Client: The target is the PanD regulatory factor from Escherichia coli.

Target sequence: MKLTIIRLEKFSDQDRIDLQKIWPEYSPSSLQVDDNHRIYAARFNERLLAAVRVTLSGTEGALDSLRVREVTRRRGVGQYLLEEVLRNNPGVSCWWMADAGVEDRGVMTAFMQALGFTAQQGGWEKC

Starting minibinder: QSIEELFNEAMDLADAIDDIEVESDEEAEEVEATLEVSESAFEDVFGFLLQNADGSASAAARRRVRRRLRRIIRRLRRLLRRRLRRQ

In silico complex, binder last:
Amino acid sequence: MKLTIIRLEKFSDQDRIDLQKIWPEYSPSSLQVDDNHRIYAARFNERLLAAVRVTLSGTEGALDSLRVREVTRRRGVGQYLLEEVLRNNPGVSCWWMADAGVEDRGVMTAFMQALGFTAQQGGWEKC
Amino acid sequence: QSIEELFNEAMDLADAIDDIEVESDEEAEEVEATLEVSESAFEDVFGFLLQNADGSASAAARRRVRRRLRRIIRRLRRLLRRRLRRQ
């Protein structure tokens, strides 16, 4: 069994179930994707354990809705997810993640700083 | 049953328990305690599987993981059955 980071372009029935557990606040119909509005997920044993939304605009990228399922939160899945997103989008020169909806800004800041982001007013930036 | 099937079954059982509304403070404490123990054990199994993704683990280590997953599943099934009877 291997943890892989994938870009979700089509959603299987199981993917929709897993995404509903990761993001109970989103309806399935609100999860539309295209080349500039992407979902990246961590997959393990045919199941999604974490996901993040990416919005691309020119050389800028925005991250939102980063969520890791409880059973995997202490094993670095979120860090690996974001590392792979950055690696797979080398044309992006500046990344932003807003702090809207973040439960613990202090914990998130430590996490984002380990990824090379700098805390700013309203979120985190890596340029 | 493979480790892969047991892992997903345990995850599905935990999800099913979370979908059922808690009706009393006593029930909430029982659910929280059972899930906490099960999630801690499940996280340890997940860590083991990540470290041994290349199939390097011994047969004895794999048997121990299967036994642990079966215990988690049995505990979660017992809780789920109890909660469904109360509905």

Consultant: All structures and binding effects discussed here are predicted, not measured.

Client: The first design makes the binder edits Glu39→Arg, Asp44→Glu and Ala53→Pro. What happens?

Consultant: Originally, Glu39 touches target Val71 near the like-charged Glu70, Asp44 pairs with target Arg75, and Ala53 grazes target Met1 and Lys2. The predicted effect is neutral, so the start remains the parent sequence. Arg39 forms a salt bridge with Glu70, but Glu44 loses the one with Arg75, possibly cancelling the gain.

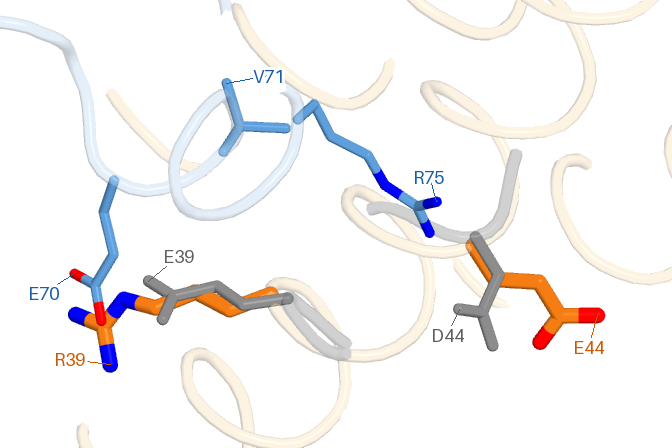
Glu39→Arg and Asp44→Glu near target Glu70, Val71 and Arg75, with old side chains gray, new ones orange and target residues blue. Only one of the repeated predictions is pictured each time, with dashes for its possible hydrogen bonds; the text counts only contacts that most of the models share.

Client: And Ala53→Pro alone, in the loop beside target Met1?

Consultant: It is predicted to be tolerated, without benefit, and is not kept. Pro53 makes a backbone hydrogen bond with Met1, while binder Leu50 loses contact with target Leu3.

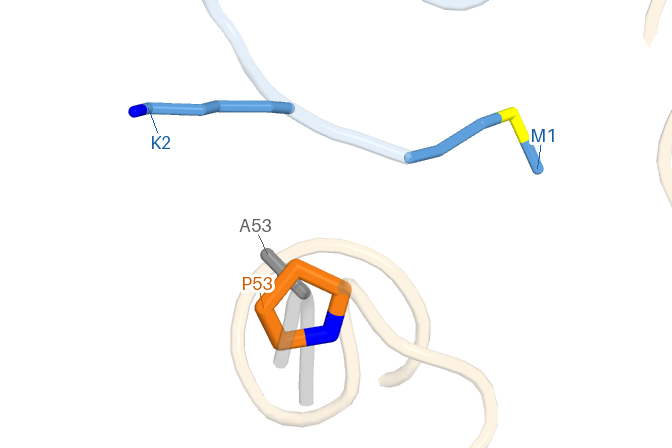
Ala53→Pro beside target Met1 and Lys2.

Client: Binder Phe42, in helix 2, rests against target Val71. What about Phe42→Asp?

Consultant: That is predicted to impair binding, so Phe42 stays. Aspartate finds no lasting contact, probably because a short, charged side chain cannot cover a hydrophobic valine.

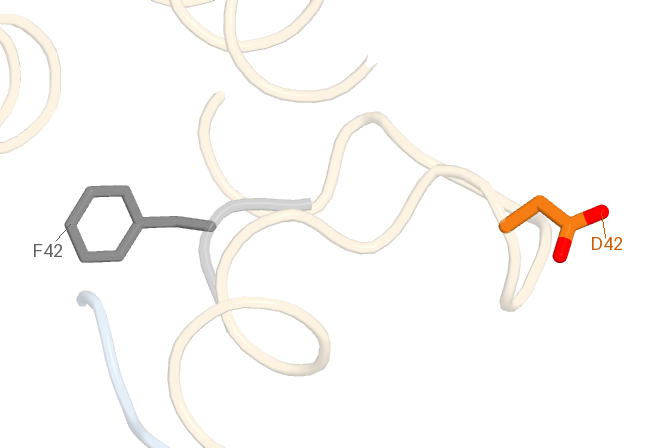
Phe42→Asp, with the old binder overlaid on the new pose and no target residue close enough to draw.

Client: What if Glu4→Gly accompanies Glu39→Arg and Ala53→Pro?

Consultant: Glu4, in helix 1, lies against target Met1 and Asn45. This design is predicted to stabilize the complex and becomes the parent sequence. Gly4 retains the backbone hydrogen bond to Asn45, binder Ile3 reaches Met1, and Arg39 pairs with target Glu70. Replacing repulsion with attraction may help, but no single edit can take the credit.

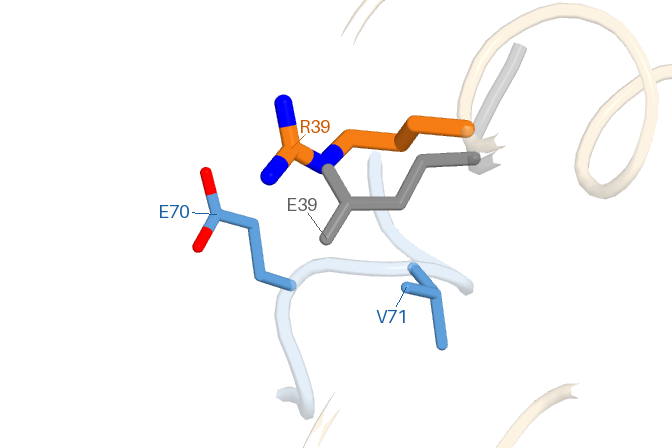
Glu39→Arg beside target Glu70 and Val71.

Client: How do Asp15→Glu and Phe46→Met fare?

Consultant: Asp15, in helix 1, touches target Lys21 and pairs with Arg69. Phe46, in helix 2, nestles among target Phe44, Leu49, Thr72, Arg75 and Val77. Predicted binding is essentially unchanged, and neither edit is kept. Glu15 preserves the salt bridge and Met46 meets target Leu3, Phe44, Leu49 and Val77, so conserving charge and hydrophobicity seems sufficient.

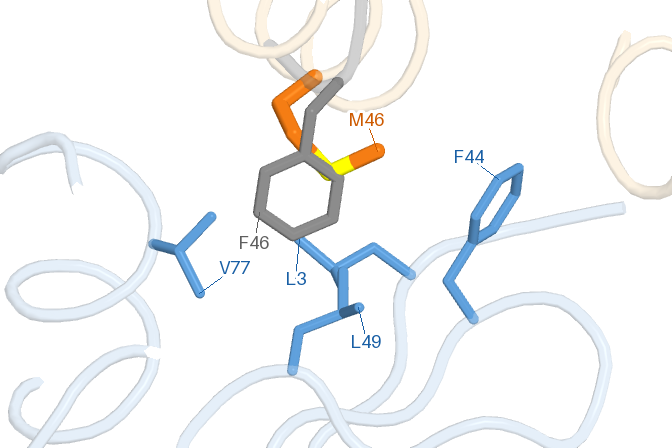
Phe46→Met among target Leu3, Phe44, Leu49 and Val77, with the old binder overlaid.

Client: Binder Met11, in helix 1, contacts target Arg47, Leu49, Arg69 and Val71. What does Met11→Glu do?

Consultant: It is predicted to be severely damaging and is dropped. Glu11 forms salt bridges with both arginines but gives up Leu49 and Val71. Those bridges probably cannot repay the cost of drawing a charge out of water into a partly hydrophobic site.

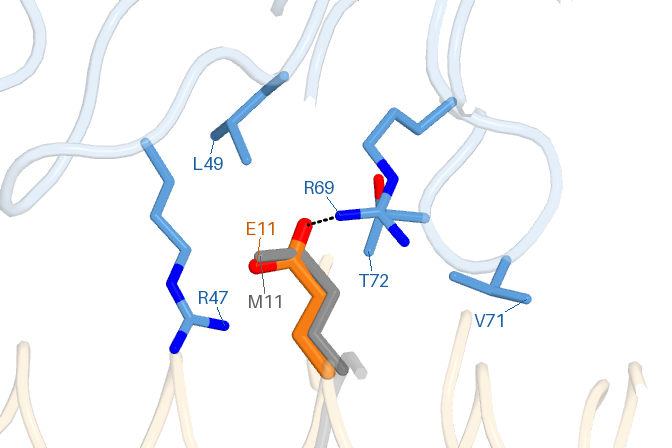
Met11→Glu among target Arg47, Leu49, Arg69, Val71 and Thr72.

Client: And Ile3→Leu, Asp15→Tyr and Leu50→Lys together?

Consultant: Ile3 touches target Met1, Asp15 pairs with target Arg69, and Leu50 leans on target Phe44. The predicted effect is strongly negative, so the parent sequence stands. The binder cannot be placed reliably, leaving its contacts unknown. Removing an acid or charging a hydrophobic position could each contribute.

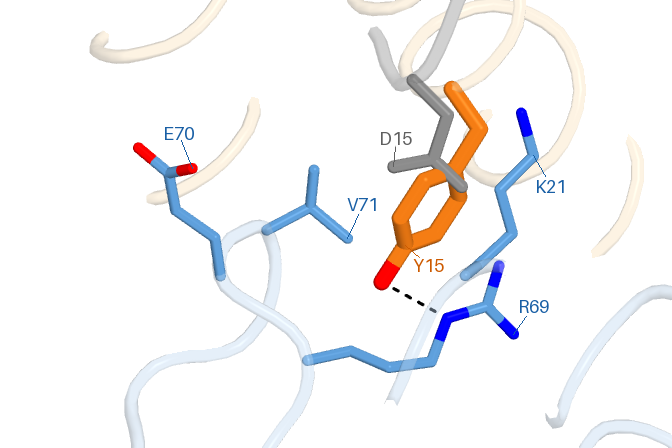
Asp15→Tyr with target Lys21, Arg69, Glu70 and Val71.

Client: What about Phe7→Ile with Asp15→Arg?

Consultant: Phe7, in helix 1, meets target Phe44, while Asp15 faces target Lys21 and Arg69. The pair is predicted to destabilize the complex greatly and is discarded. Again, no trustworthy arrangement emerges. Arginine may be repelled by those basic neighbors, though the lost ring could also matter.

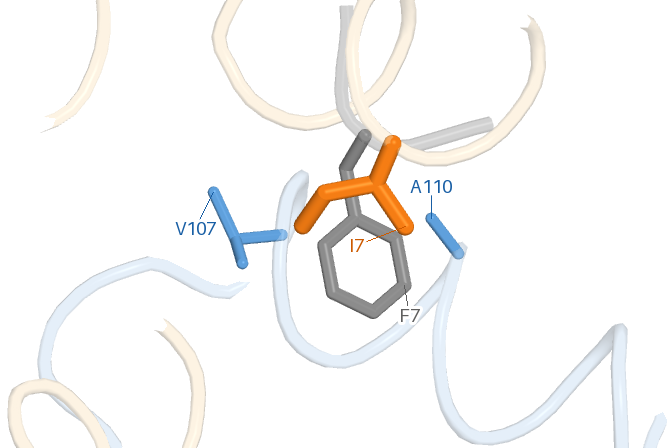
Phe7→Ile with target Val107 and Ala110, the old binder overlaid.

Client: Suppose the edits are Asp15→Gln, Phe46→Asn and Leu50→Tyr?

Consultant: These replace the partner of target Arg69 and both residues' contacts with target Phe44. The design is predicted to impair binding sharply and is not adopted. The binder shifts: Gln15 lacks the salt bridge, Asn46 hydrogen-bonds to target Arg74 and Val77, and Tyr50 reaches target Gly76, Gln79 and Tyr80. These contacts apparently substitute poorly for the originals.

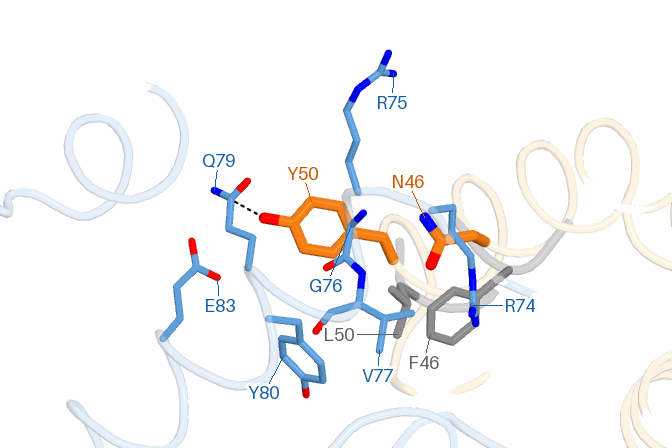
Phe46→Asn and Leu50→Tyr near target Arg74, Gly76, Val77, Gln79 and Tyr80, with the old binder overlaid.

Client: Binder Pro53 only brushes target Met1. What follows from Pro53→Ala?

Consultant: The predicted effect is neutral, and Pro53 stays. Alanine makes a backbone hydrogen bond with Met1, but either residue seems to suit this loop.

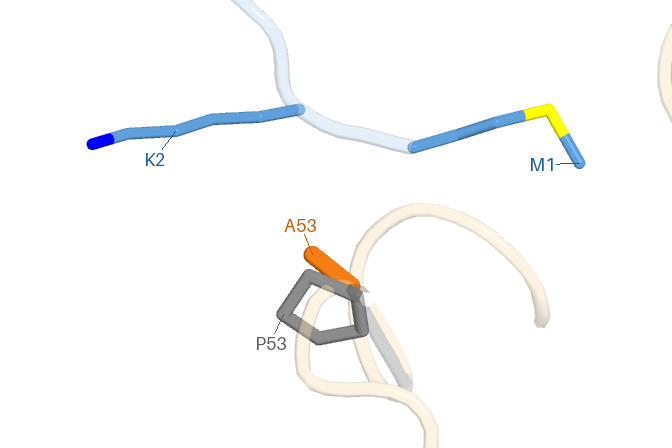
Pro53→Ala beside target Met1 and Lys2.

Client: And Met11→Leu, where methionine spans target Arg47, Leu49, Arg69 and Val71?

Consultant: It is predicted to be slightly advantageous and joins the parent sequence. Leucine touches only the arginines, so the contacts do not explain the gain. Perhaps a less flexible hydrophobic side chain costs less to immobilize.

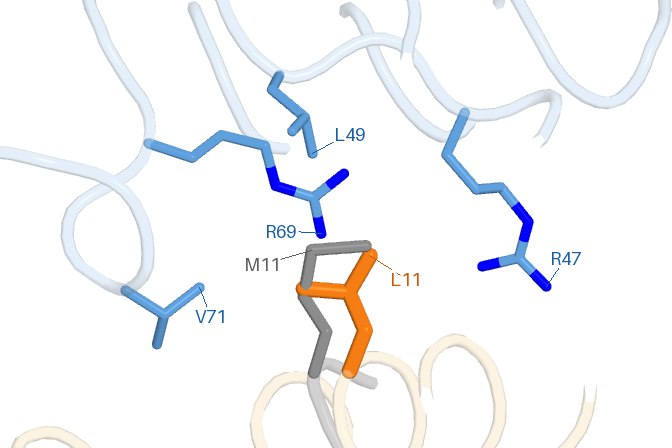
Met11→Leu among target Arg47, Leu49, Arg69 and Val71.

Client: What comes of Phe7→Trp, Arg39→Glu and Glu43→Asn?

Consultant: Phe7 touches target Phe44, Arg39 pairs with target Glu70, and Glu43, in helix 2, has a backbone hydrogen bond to target Arg75. The combination is predicted to be tolerated, without gain, and is not kept. Trp7 adds target Thr72, and Asn43 hydrogen-bonds to Arg75 and the backbone of target Val71 and Arg73. Renewed repulsion from Glu70 may offset these additions.

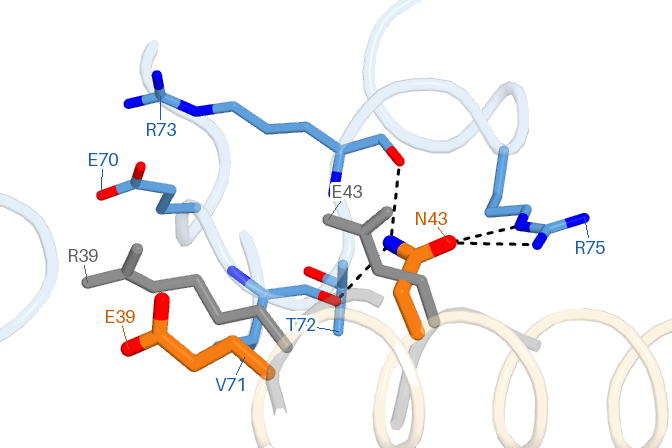
Glu43→Asn and Arg39→Glu near target Glu70, Val71, Arg73 and Arg75.

Client: How about Phe7→Val, at that same contact with target Phe44?

Consultant: It is predicted to destabilize the complex, so Phe7 remains. Valine still touches Phe44, but the binder shifts, and its Asn8 loses a hydrogen bond to target Asn45. A large ring probably helps seat helix 1.

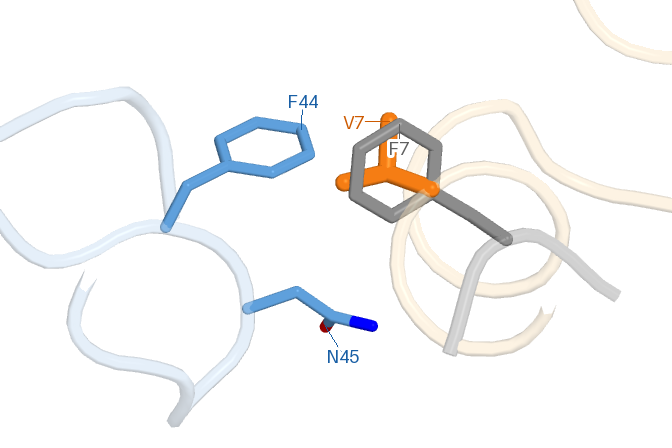
Phe7→Val beside target Phe44 and Asn45.

Client: And Ala14→Phe with Glu43→Asn?

Consultant: Ala14, in helix 1, has no consistent partner, and Glu43 has its backbone bond to target Arg75. The pair is predicted to improve binding, and both enter the parent sequence. Phe14 covers target Val71, while Asn43 hydrogen-bonds to Arg75 and the backbone of target Val71 and Arg73. They plausibly secure this loop together, although neither edit is isolated.

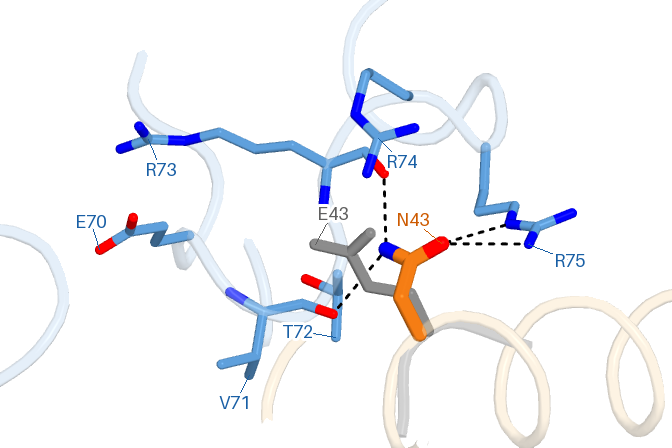
Glu43→Asn along the target loop from Glu70 to Arg75.

Client: What do Gly4→Glu, Arg39→Glu and Asn43→Asp do?

Consultant: Gly4 bonds to target Asn45, Arg39 pairs with target Glu70, and Asn43 holds the target loop's backbone. The predicted effect is negative, and none is retained. Glu4 touches target Met1 and Asp43 pairs with target Arg75, but the Glu70 bridge and the bonds to target Val71 and Arg73 disappear. One possible factor is that aspartate's side chain cannot donate hydrogen bonds as asparagine's does.

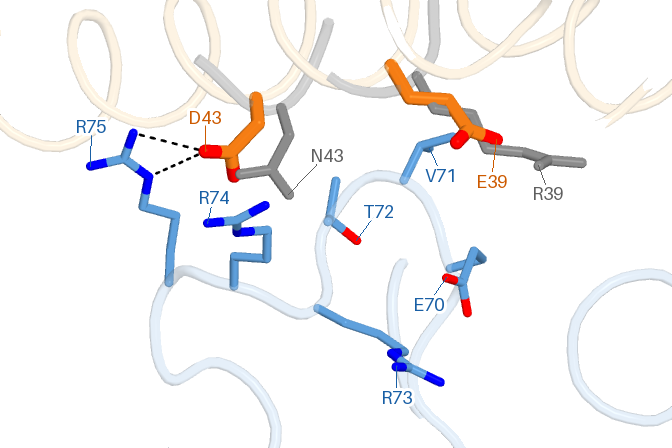
Asn43→Asp and Arg39→Glu along target Glu70 to Arg75.

Client: What about Asp44→Glu with Arg68→Lys?

Consultant: Asp44 pairs with target Arg75, while Arg68, in helix 3, has no regular target contact. Predicted binding hardly changes, so the parent sequence stands. Glu44 only skims Arg75 and Lys68 finds no partner, suggesting that this salt bridge contributes little.

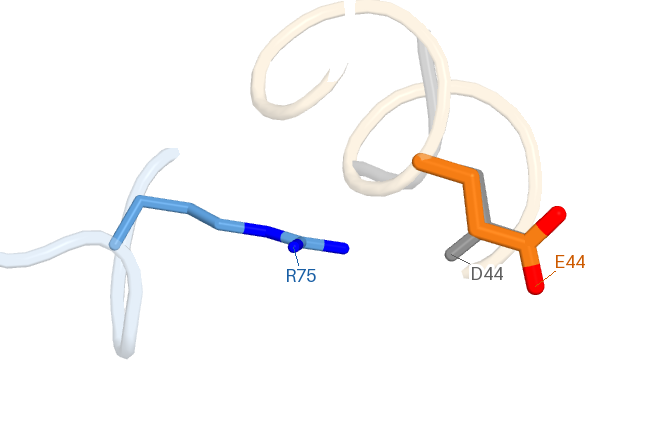
Asp44→Glu beside target Arg75.

Client: Binder Gly47, in helix 2, scarcely reaches target Arg75. What does Gly47→Trp bring?

Consultant: The predicted effect is neutral, and glycine stays. Tryptophan lies against Arg75, but binder Asn43 loses its backbone bond there, perhaps an even trade.

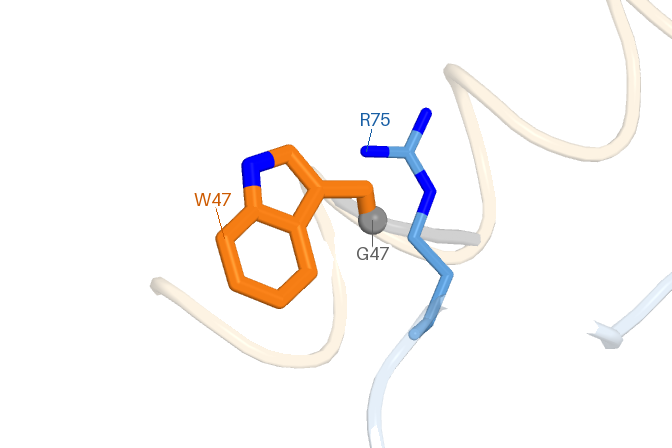
Gly47→Trp beside target Arg75.

Client: Which design is best overall?

Consultant: The one carrying Glu4→Gly, Met11→Leu, Ala14→Phe, Glu39→Arg, Glu43→Asn and Ala53→Pro. Together, these are predicted to improve binding greatly over the start.

Final sequence: QSIGELFNEALDLFDAIDDIEVESDEEAEEVEATLEVSRSAFNDVFGFLLQNPDGSASAAARRRVRRRLRRIIRRLRRLLRRRLRRQ

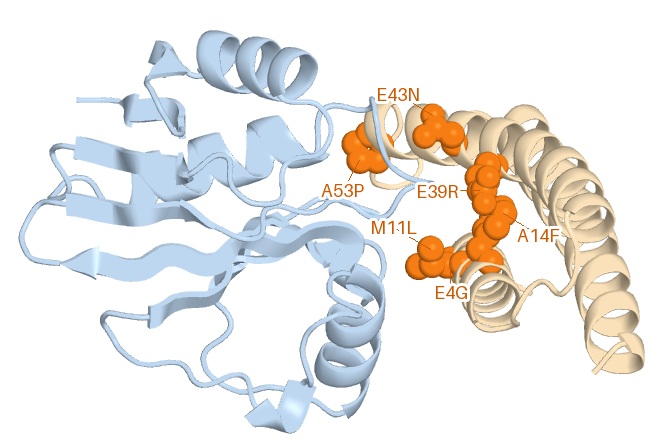
The final complex, with the target pale blue, the binder pale orange and side chains that differ from the start as orange spheres.

Client: What does this target want from a binder?

Consultant: The predictions favor two helices with a hydrophobic center. That means an aromatic residue at binder position 7 and nonpolar ones at 46 and 50 around target Phe44, leucine at 11 against target Arg47 and Arg69, and phenylalanines at 14 and 42 over target Val71.

Around this center, they favor an acid at 15 for target Arg69, alongside the unedited binder Asp12 and Asp19, which pair with target Arg47 and Lys21. Arginine at 39 suits target Glu70, and asparagine at 43 suits the adjoining loop backbone. The evidence for 14, 15, 39, 43, 46 and 50 comes only from combined edits.

The predictions disfavor acids at 11 or 42, a small side chain at 7, and combinations that remove the acid at 15. An added salt bridge is no assurance of better predicted binding, especially when it displaces hydrophobic contact.